User: What surface of the target does this minibinder cover? The target is a CRM domain-containing protein from Liquorilactobacillus.

Target: MSLTGKEKRFLRARAHSMRPLFQIGKEGLNAIWIEQVKRALNKRELIKVNLLQSAPFETDEARAYLEEKTDFQVIQEIGHILVLYRPADNVKNRIISDELKKL

Starting binder: GPGIEDFEDAEDYLIFFKNSLINGLSEASDSFKSLEDYKEFMRKKMKEALEEAKRTVRKVVDEEEYEKLIKQFKEDQKKAFDFLVEQFKKRQ

Predicted complex (target, then binder):
């Protein structure tokens, strides 16, 4: 279940050019937001989220909450951005997770 | 803000657009004393956003994908509306 150092480096490289798809704002890490992020991860496996200044916490707190309350893995924290990974439930969408198996 | 051409596909654009809309509606809630006035404001903005989403996505996807994406966008707006109503009540 946990990612190796090699796997994390691969994912960070793959995420480098991605644009953030989600923002965390005044409503924080709420159930609606988490549901939508999980749906995106089920299709993309790897996304970036951006922490807005209006968010009620810092990035390290957001990371801790996500790691405690979800099965999302936070593979990188840079400035106000978190990079999230979760292997897709549908085999047809397992592109990045299949690439990790070949490392 | 970024346009549809700045994303890998229409679905990513709509995810970003929808999330930006919800954050904006949340920020605006402090300007309202009345839940009913806030609801009306949100209905108007969500209607405008839906029309923008339809217009933008129609240009770049086929009918099957269009119907799927717009259906999901509507469903997500409804959930967001109900959630933001509850958040407004808590702040009262």
């Amino acid at each position: 279940m946990s990612l190796t150092g090699k796997e994390k480096r691969f994912l960070r490289a793959r995420a480098h050019s991605m644009r953030p798809l989600f923002q965390i704002g005044k409503e924080g890490l709420n159930a609606i937001w988490i549901e939508q992020v999980k749906r995106a991860l089920n299709k993309r496996e790897l996304i970036k989220v951006n922490l807005l200044q209006s968010a009620p916490f810092e990035t390290d707190e957001a990371r801790a909450y996500l790691e405690e309350k979800t099965d999302f893995q936070v593979i990188q924290e840079i400035g106000h951005i978190l990079v999230l990974y979760r292997p897709a439930d549908n085999v047809k969408n397992r592109i990045i997770s299949d690439e990790l198996k070949k490392l | 803000g970024p346009g549809i051409e700045d994303f890998e596909d229409a679905e990513d654009y709509l995810i970003f657009f929808k999330n930006s809309l919800i954050n904006g509606l949340s920020e605006a809630s402090d300007s309202f004393k009345s839940l009913e006035d806030y609801k009306e404001f949100m209905r108007k903005k969500m209607k405008e956003a839906l029309e923008e989403a339809k217009r933008t996505v129609r240009k770049v996807v086929d009918e099957e994908e269009y119907e799927k994406l717009i259906k999901q966008f509507k469903e997500d707006q409804k959930k967001a509306f109900d959630f933001l109503v509850e958040q407004f009540k808590k702040r009262q």

Reply: It covers the target's strand at Phe22 and Gln23, the neighbouring loops, including Lys26 and Glu27, and a helix face running from Ile32 to Arg44. The binder uses its opening loop and its first and third helices. Every structure and binding effect described here is computed, not measured.

User: With the starting binder as parent, what about leucine in place of Phe83 and asparagine in place of Gln87?

Reply: This variant is predicted to diminish binding. On the third helix, leucine keeps the ring's contacts with target Asn30 and Ile32 but misses target Glu27, while asparagine preserves the hydrogen bond to that glutamate. Reduced packing may contribute.

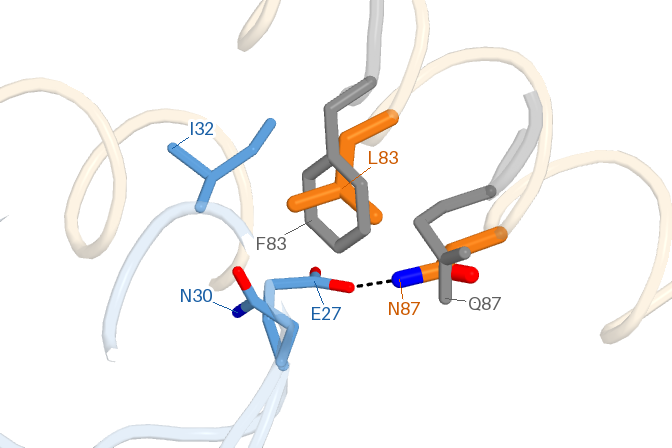
Leucine in place of Phe83 and asparagine in place of Gln87, old side chains gray and new orange, with target Glu27, Asn30 and Ile32 in blue. The close-ups each come from a single predicted structure, whose polar contacts are dashed; some don't hold up in repeat predictions, and the text doesn't count them.

User: And arginine in place of both Phe83 and Leu84?

Reply: The pair is predicted to diminish binding sharply. Both arginines form salt bridges with target Glu27, but binder Gln87 loses its hold there. Charged groups may be poor replacements for hydrophobic ones so near target Ile32.

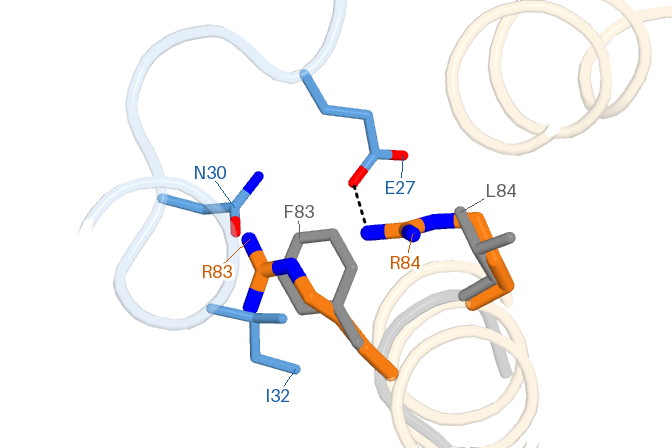
Arginine in place of Phe83 and Leu84, with target Glu27, Asn30 and Ile32.

User: Glycine in place of Ser26, with aspartate in place of binder Glu27?

Reply: Predicted binding is about unchanged. On the first helix, glycine gives up hydrogen bonds to target Lys26 and Glu27, while aspartate keeps the one to target Ser54. A new bond from binder Asn23 to the target's Gln23 backbone may compensate.

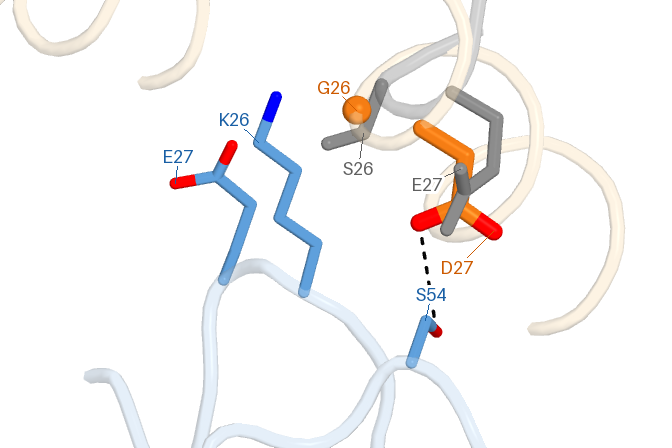
Glycine in place of Ser26 and aspartate in place of Glu27, with target Lys26, Glu27 and Ser54.

User: What about valine in place of Glu11 and histidine in place of Asn23?

Reply: These first-helix swaps are predicted to diminish binding greatly. Valine loses the glutamate's salt bridges with target Lys43 and Arg44, a plausible cause. Histidine rests against target Leu52, as asparagine does.

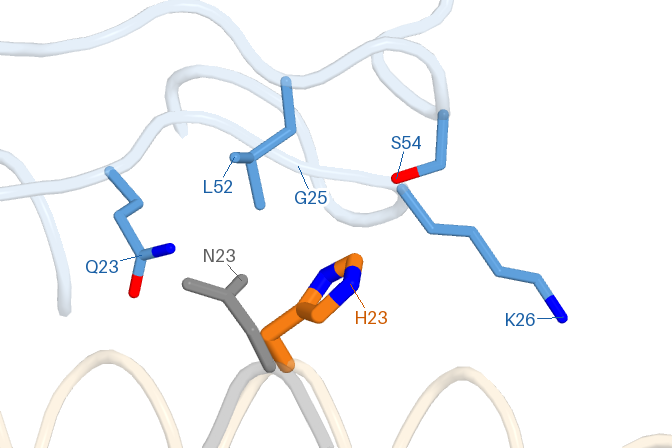
Histidine in place of Asn23, with target Gln23, Leu52 and Ser54.

User: Tyrosine in place of Asn19, plus asparagine in place of Gln87?

Reply: That is predicted to diminish binding. Tyrosine reaches from the first helix to target Trp33 and Gln36 but sacrifices a hydrogen bond to the target's Gln23 backbone, which may matter more. Binder Asn87 still bonds to target Glu27, with less packing.

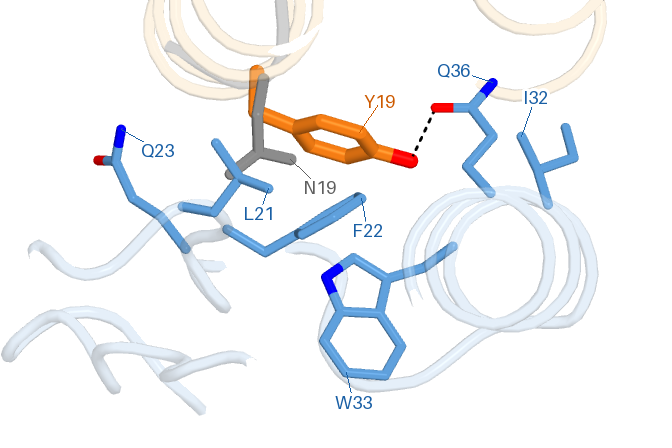
Tyrosine in place of Asn19, with target Phe22, Gln23, Trp33 and Gln36.

User: How does tyrosine in place of both Ser26 and Asp76 fare?

Reply: It is predicted to diminish binding. Binder Tyr26 lies against target Lys26 and Glu27 without serine's hydrogen bonds. On the third helix, Tyr76 trades a salt bridge with target Arg39 for contact with Gln36. Rings may suit these polar sites poorly.

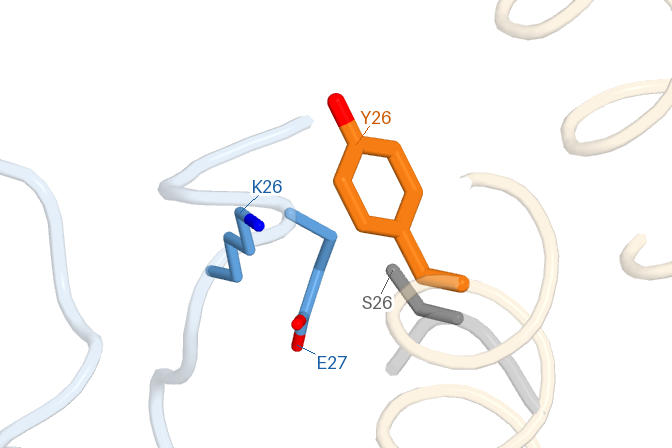
Tyrosine in place of Ser26, with target Lys26 and Glu27.

User: Histidine in place of Phe16 and lysine in place of Ser26?

Reply: Together they are predicted to diminish binding severely. In the parent, Phe16 grazes the target around Leu21, and Ser26 bonds to the target's Lys26 and Glu27. The variant cannot be placed reliably, so its contacts offer no explanation.

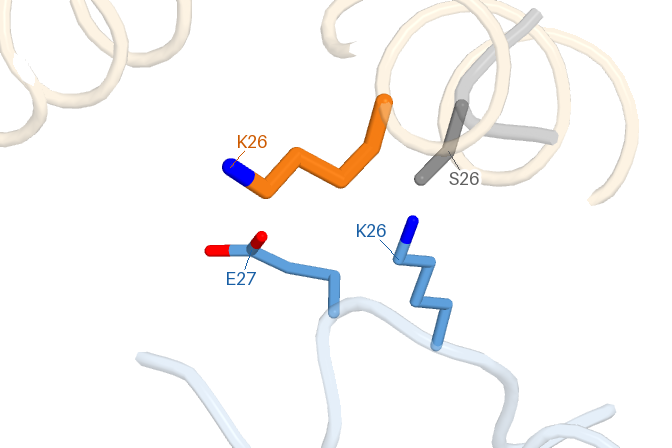
Lysine in place of Ser26, with target Lys26 and Glu27.

User: What of alanine in place of Phe83 and valine in place of Leu84?

Reply: Shrinking both is predicted to diminish binding. Phenylalanine covers target Glu27, Asn30 and Ile32, whereas alanine only brushes Ile32, and valine loses leucine's contact with that glutamate. This patch seems to need bulk.

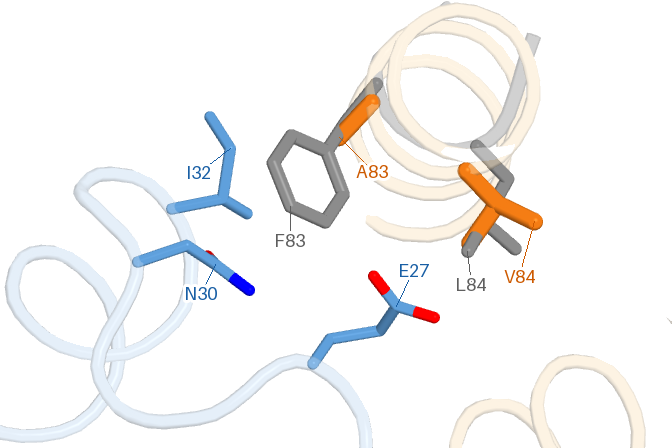
Alanine in place of Phe83 and valine in place of Leu84, with target Glu27, Asn30 and Ile32.

User: Aspartate in place of Phe7, with leucine in place of Lys18?

Reply: Binding is expected to stay about level. The binder's opening loop loses phenylalanine's contacts with target Arg19 and Leu21. Leucine meets target Gln36 and removes a positive charge beside target Arg39, so loss and gain may cancel.

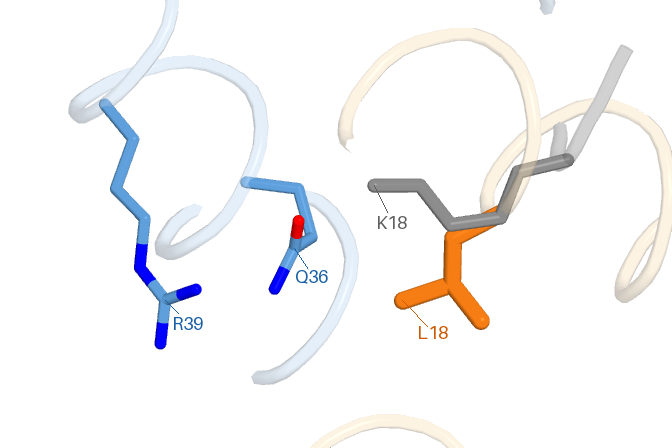
Leucine in place of Lys18, with target Gln36 and Arg39.

User: And aspartate in place of Ser29, with tyrosine in place of Lys79?

Reply: This combination is predicted to diminish binding. Aspartate forms a salt bridge with target Lys26, which serine only skims, but sits near the target's negative Glu27. Tyrosine forfeits lysine's salt bridge with target Glu35. Either cost could outweigh the gain.

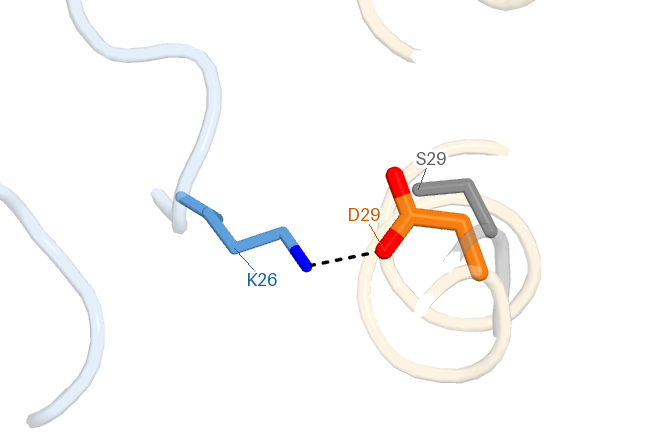
Aspartate in place of Ser29, with target Lys26.

User: Isoleucine in place of Asp12 and leucine in place of Phe83?

Reply: This variant is predicted to boost binding, and becomes the parent. On the first helix, isoleucine gives up aspartate's salt bridge with target Arg44 and nestles against Ala40, Lys43 and Arg44, probably using their hydrocarbon portions. Binder Ile15 gains contact with target Gln36 and Arg39. Leucine again misses target Glu27, so isoleucine seems the likelier contributor, though it is not isolated.

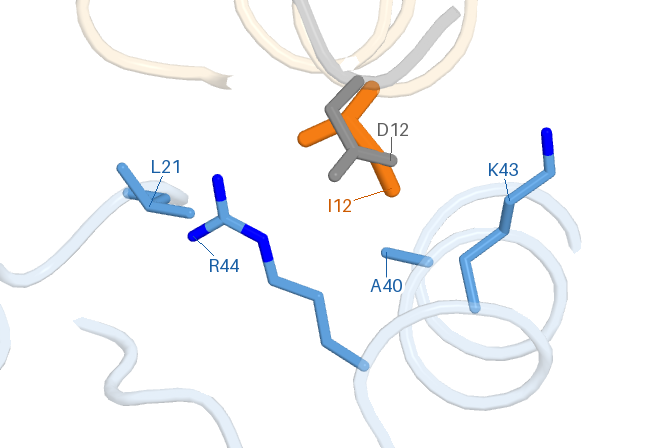
Isoleucine in place of Asp12, the old binder overlaid on the new pose, with target Leu21, Ala40, Lys43 and Arg44.

User: What about histidine in place of Asn23 and alanine in place of Ser26?

Reply: They are predicted to diminish binding. Histidine adds contact with target Gln23 and a hydrogen bond to target Glu27, while alanine drops serine's hydrogen bonds. The glycine variant tolerates that loss, so the contacts leave the cause unclear.

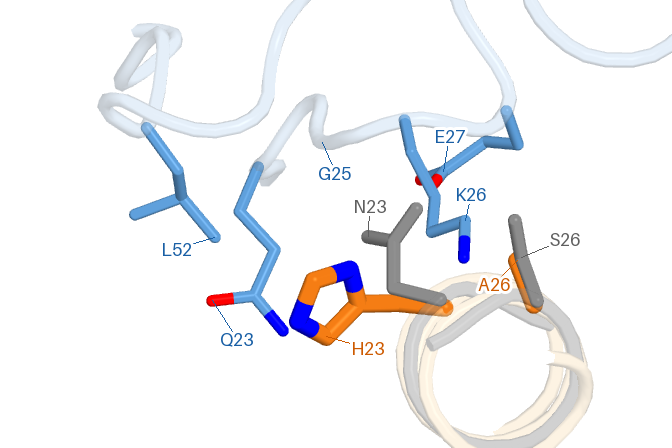
Histidine in place of Asn23 and alanine in place of Ser26, with target Gln23, Lys26, Glu27 and Leu52.

User: Asparagine in place of Ser26, plus phenylalanine in place of Asp76?

Reply: These swaps are predicted to diminish binding drastically. They replace the parent's polar partners for target Lys26, Glu27 and Arg39, but no trustworthy arrangement of the complex emerges to show why.

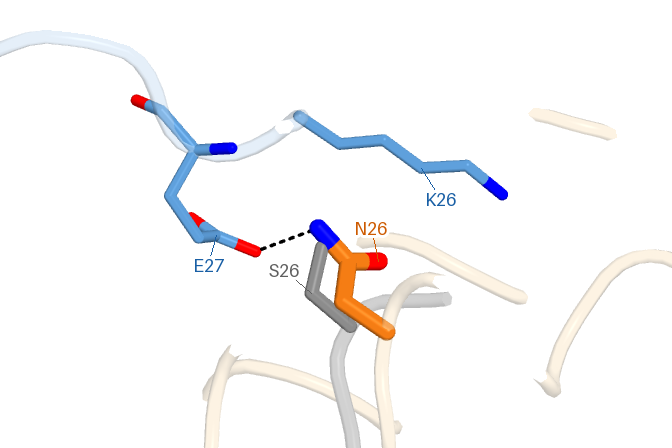
Asparagine in place of Ser26, with target Lys26 and Glu27.

User: Tyrosine in place of Phe16 and phenylalanine in place of Leu83?

Reply: The pair is predicted to boost binding, and both carry forward into the parent. Tyrosine keeps the first helix's contact with target Leu21 and adds Phe22. The restored phenylalanine reaches target Glu27 again, and binder Gln87 gains a hydrogen bond there. Broader aromatic packing at either site could be responsible.

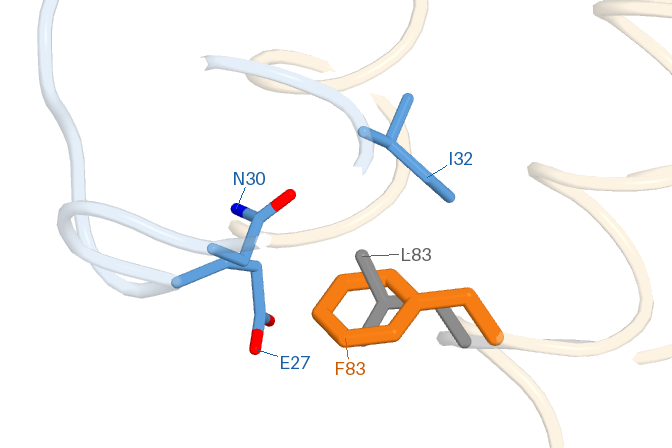
Phenylalanine in place of Leu83, with target Glu27, Asn30 and Ile32.

User: How about threonine in place of Ile15 and lysine in place of Glu67?

Reply: That variant is predicted to diminish binding. Threonine retains isoleucine's contacts with target Phe22 and Gln36 but loses Arg39 and Ala40. Binder position 67 makes no lasting contact either way, which points toward the lost packing.

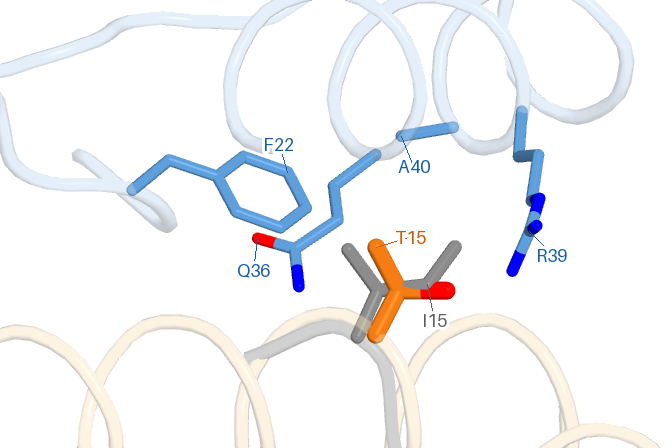
Threonine in place of Ile15, with target Phe22, Gln36, Arg39 and Ala40.

User: Tryptophan in place of Ser26, with asparagine in place of Arg91?

Reply: This is predicted to diminish binding steeply. Tryptophan leans on target Lys26 and Glu27 without hydrogen bonding, and binder Glu27 and Ser29 lose their hydrogen bonds too, perhaps through crowding. Asparagine abandons arginine's salt bridge with target Glu27.

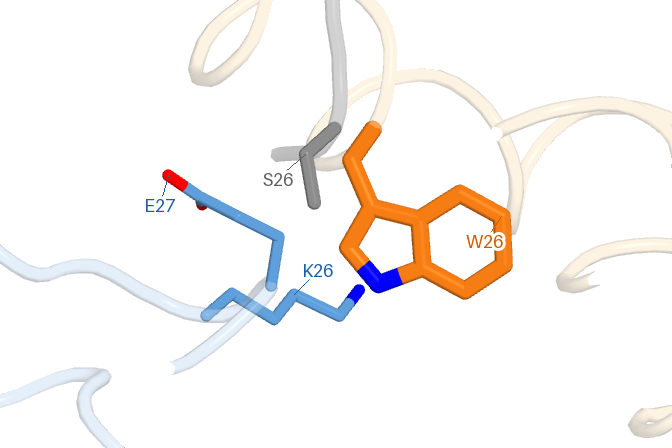
Tryptophan in place of Ser26, with target Lys26 and Glu27.

User: Methionine in place of Phe7 and aspartate in place of binder Glu27?

Reply: Essentially no change in binding is predicted, and the parent stays. Methionine takes over phenylalanine's contact with target Leu21. Aspartate loses the hydrogen bond to target Ser54 this time, suggesting that bond is dispensable.

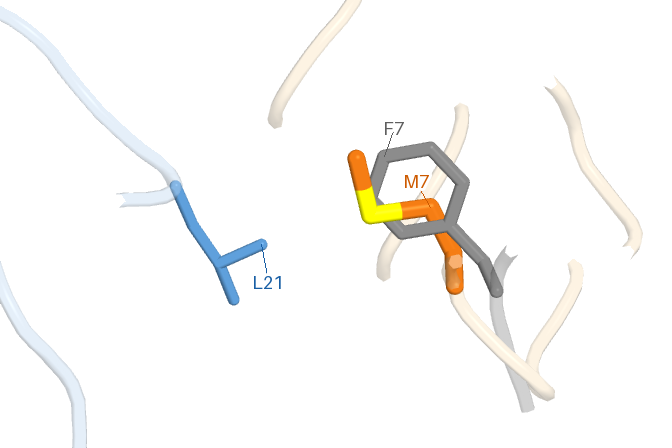
Methionine in place of Phe7, with target Leu21.

User: What about aspartate in place of Ile12 and methionine in place of Gln87?

Reply: The two are predicted to diminish binding greatly. Aspartate recovers its salt bridge with target Arg44 but leaves Ala40 and Lys43, while methionine touches target Glu27 without glutamine's hydrogen bond. This fits a preference for isoleucine, although both swaps may contribute.

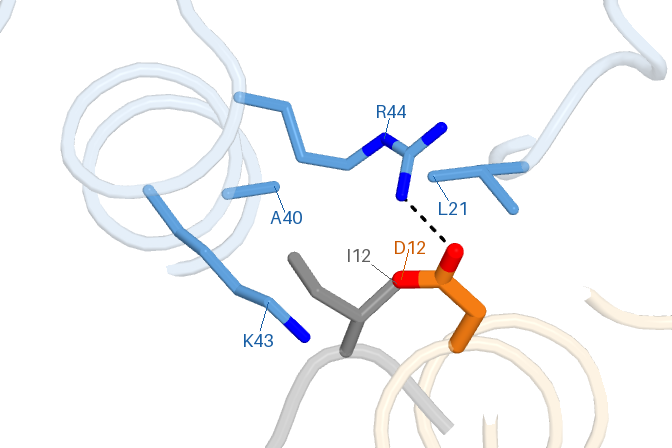
Aspartate in place of Ile12, with target Leu21, Ala40, Lys43 and Arg44.

User: Arginine in place of Glu8 and proline in place of Ser20?

Reply: Those swaps are predicted to diminish binding sharply. Arginine loses the opening loop's salt bridge with target Arg44 and merely grazes target Ile95. Proline, like serine, hardly meets target Gln23, but may distort the first helix.

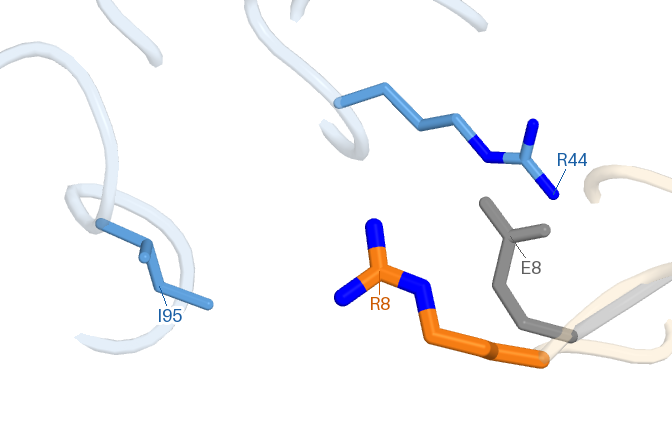
Arginine in place of Glu8, with target Arg44 and Ile95.

User: Which design comes out best overall?

Reply: The one with isoleucine in place of Asp12 and tyrosine in place of Phe16, with Phe83 restored. Together these are predicted to boost binding over the start, and the interface is modelled with confidence.

Final binder: GPGIEDFEDAEIYLIYFKNSLINGLSEASDSFKSLEDYKEFMRKKMKEALEEAKRTVRKVVDEEEYEKLIKQFKEDQKKAFDFLVEQFKKRQ

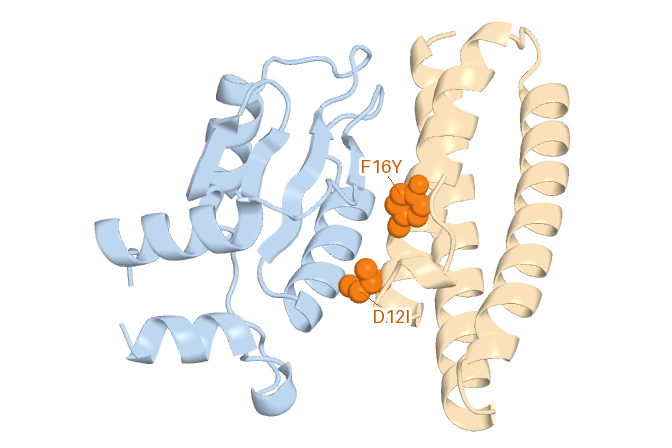
The whole final complex, target pale blue and binder pale orange, with binder Ile12 and Tyr16 as orange spheres.

User: So what does this target want from a binder?

Reply: Because the swaps come in pairs, single-position preferences are inferences. The predictions favor hydrophobic side chains at binder positions 12 and 15 against the target helix around Ala40, tyrosine at 16 beside target Leu21 and Phe22, and bulky nonpolar residues at 83 and 84 over the target's stretch from Glu27 to Ile32.

Around that packing, they favor acidic binder residues at 8, 11 and 76 facing target Arg44, Lys43 and Arg39, binder Asn19 bonding to the strand's backbone, and binder Gln87 and Arg91 engaging target Glu27. Binder position 26 seems best kept small, while 7 and 27 are more forgiving.

The predictions disfavor rings at binder positions 19, 26 and 76, arginines at 83 and 84, and proline within the first helix. An extra salt bridge is no assurance of stronger predicted binding, especially where it replaces hydrophobic packing.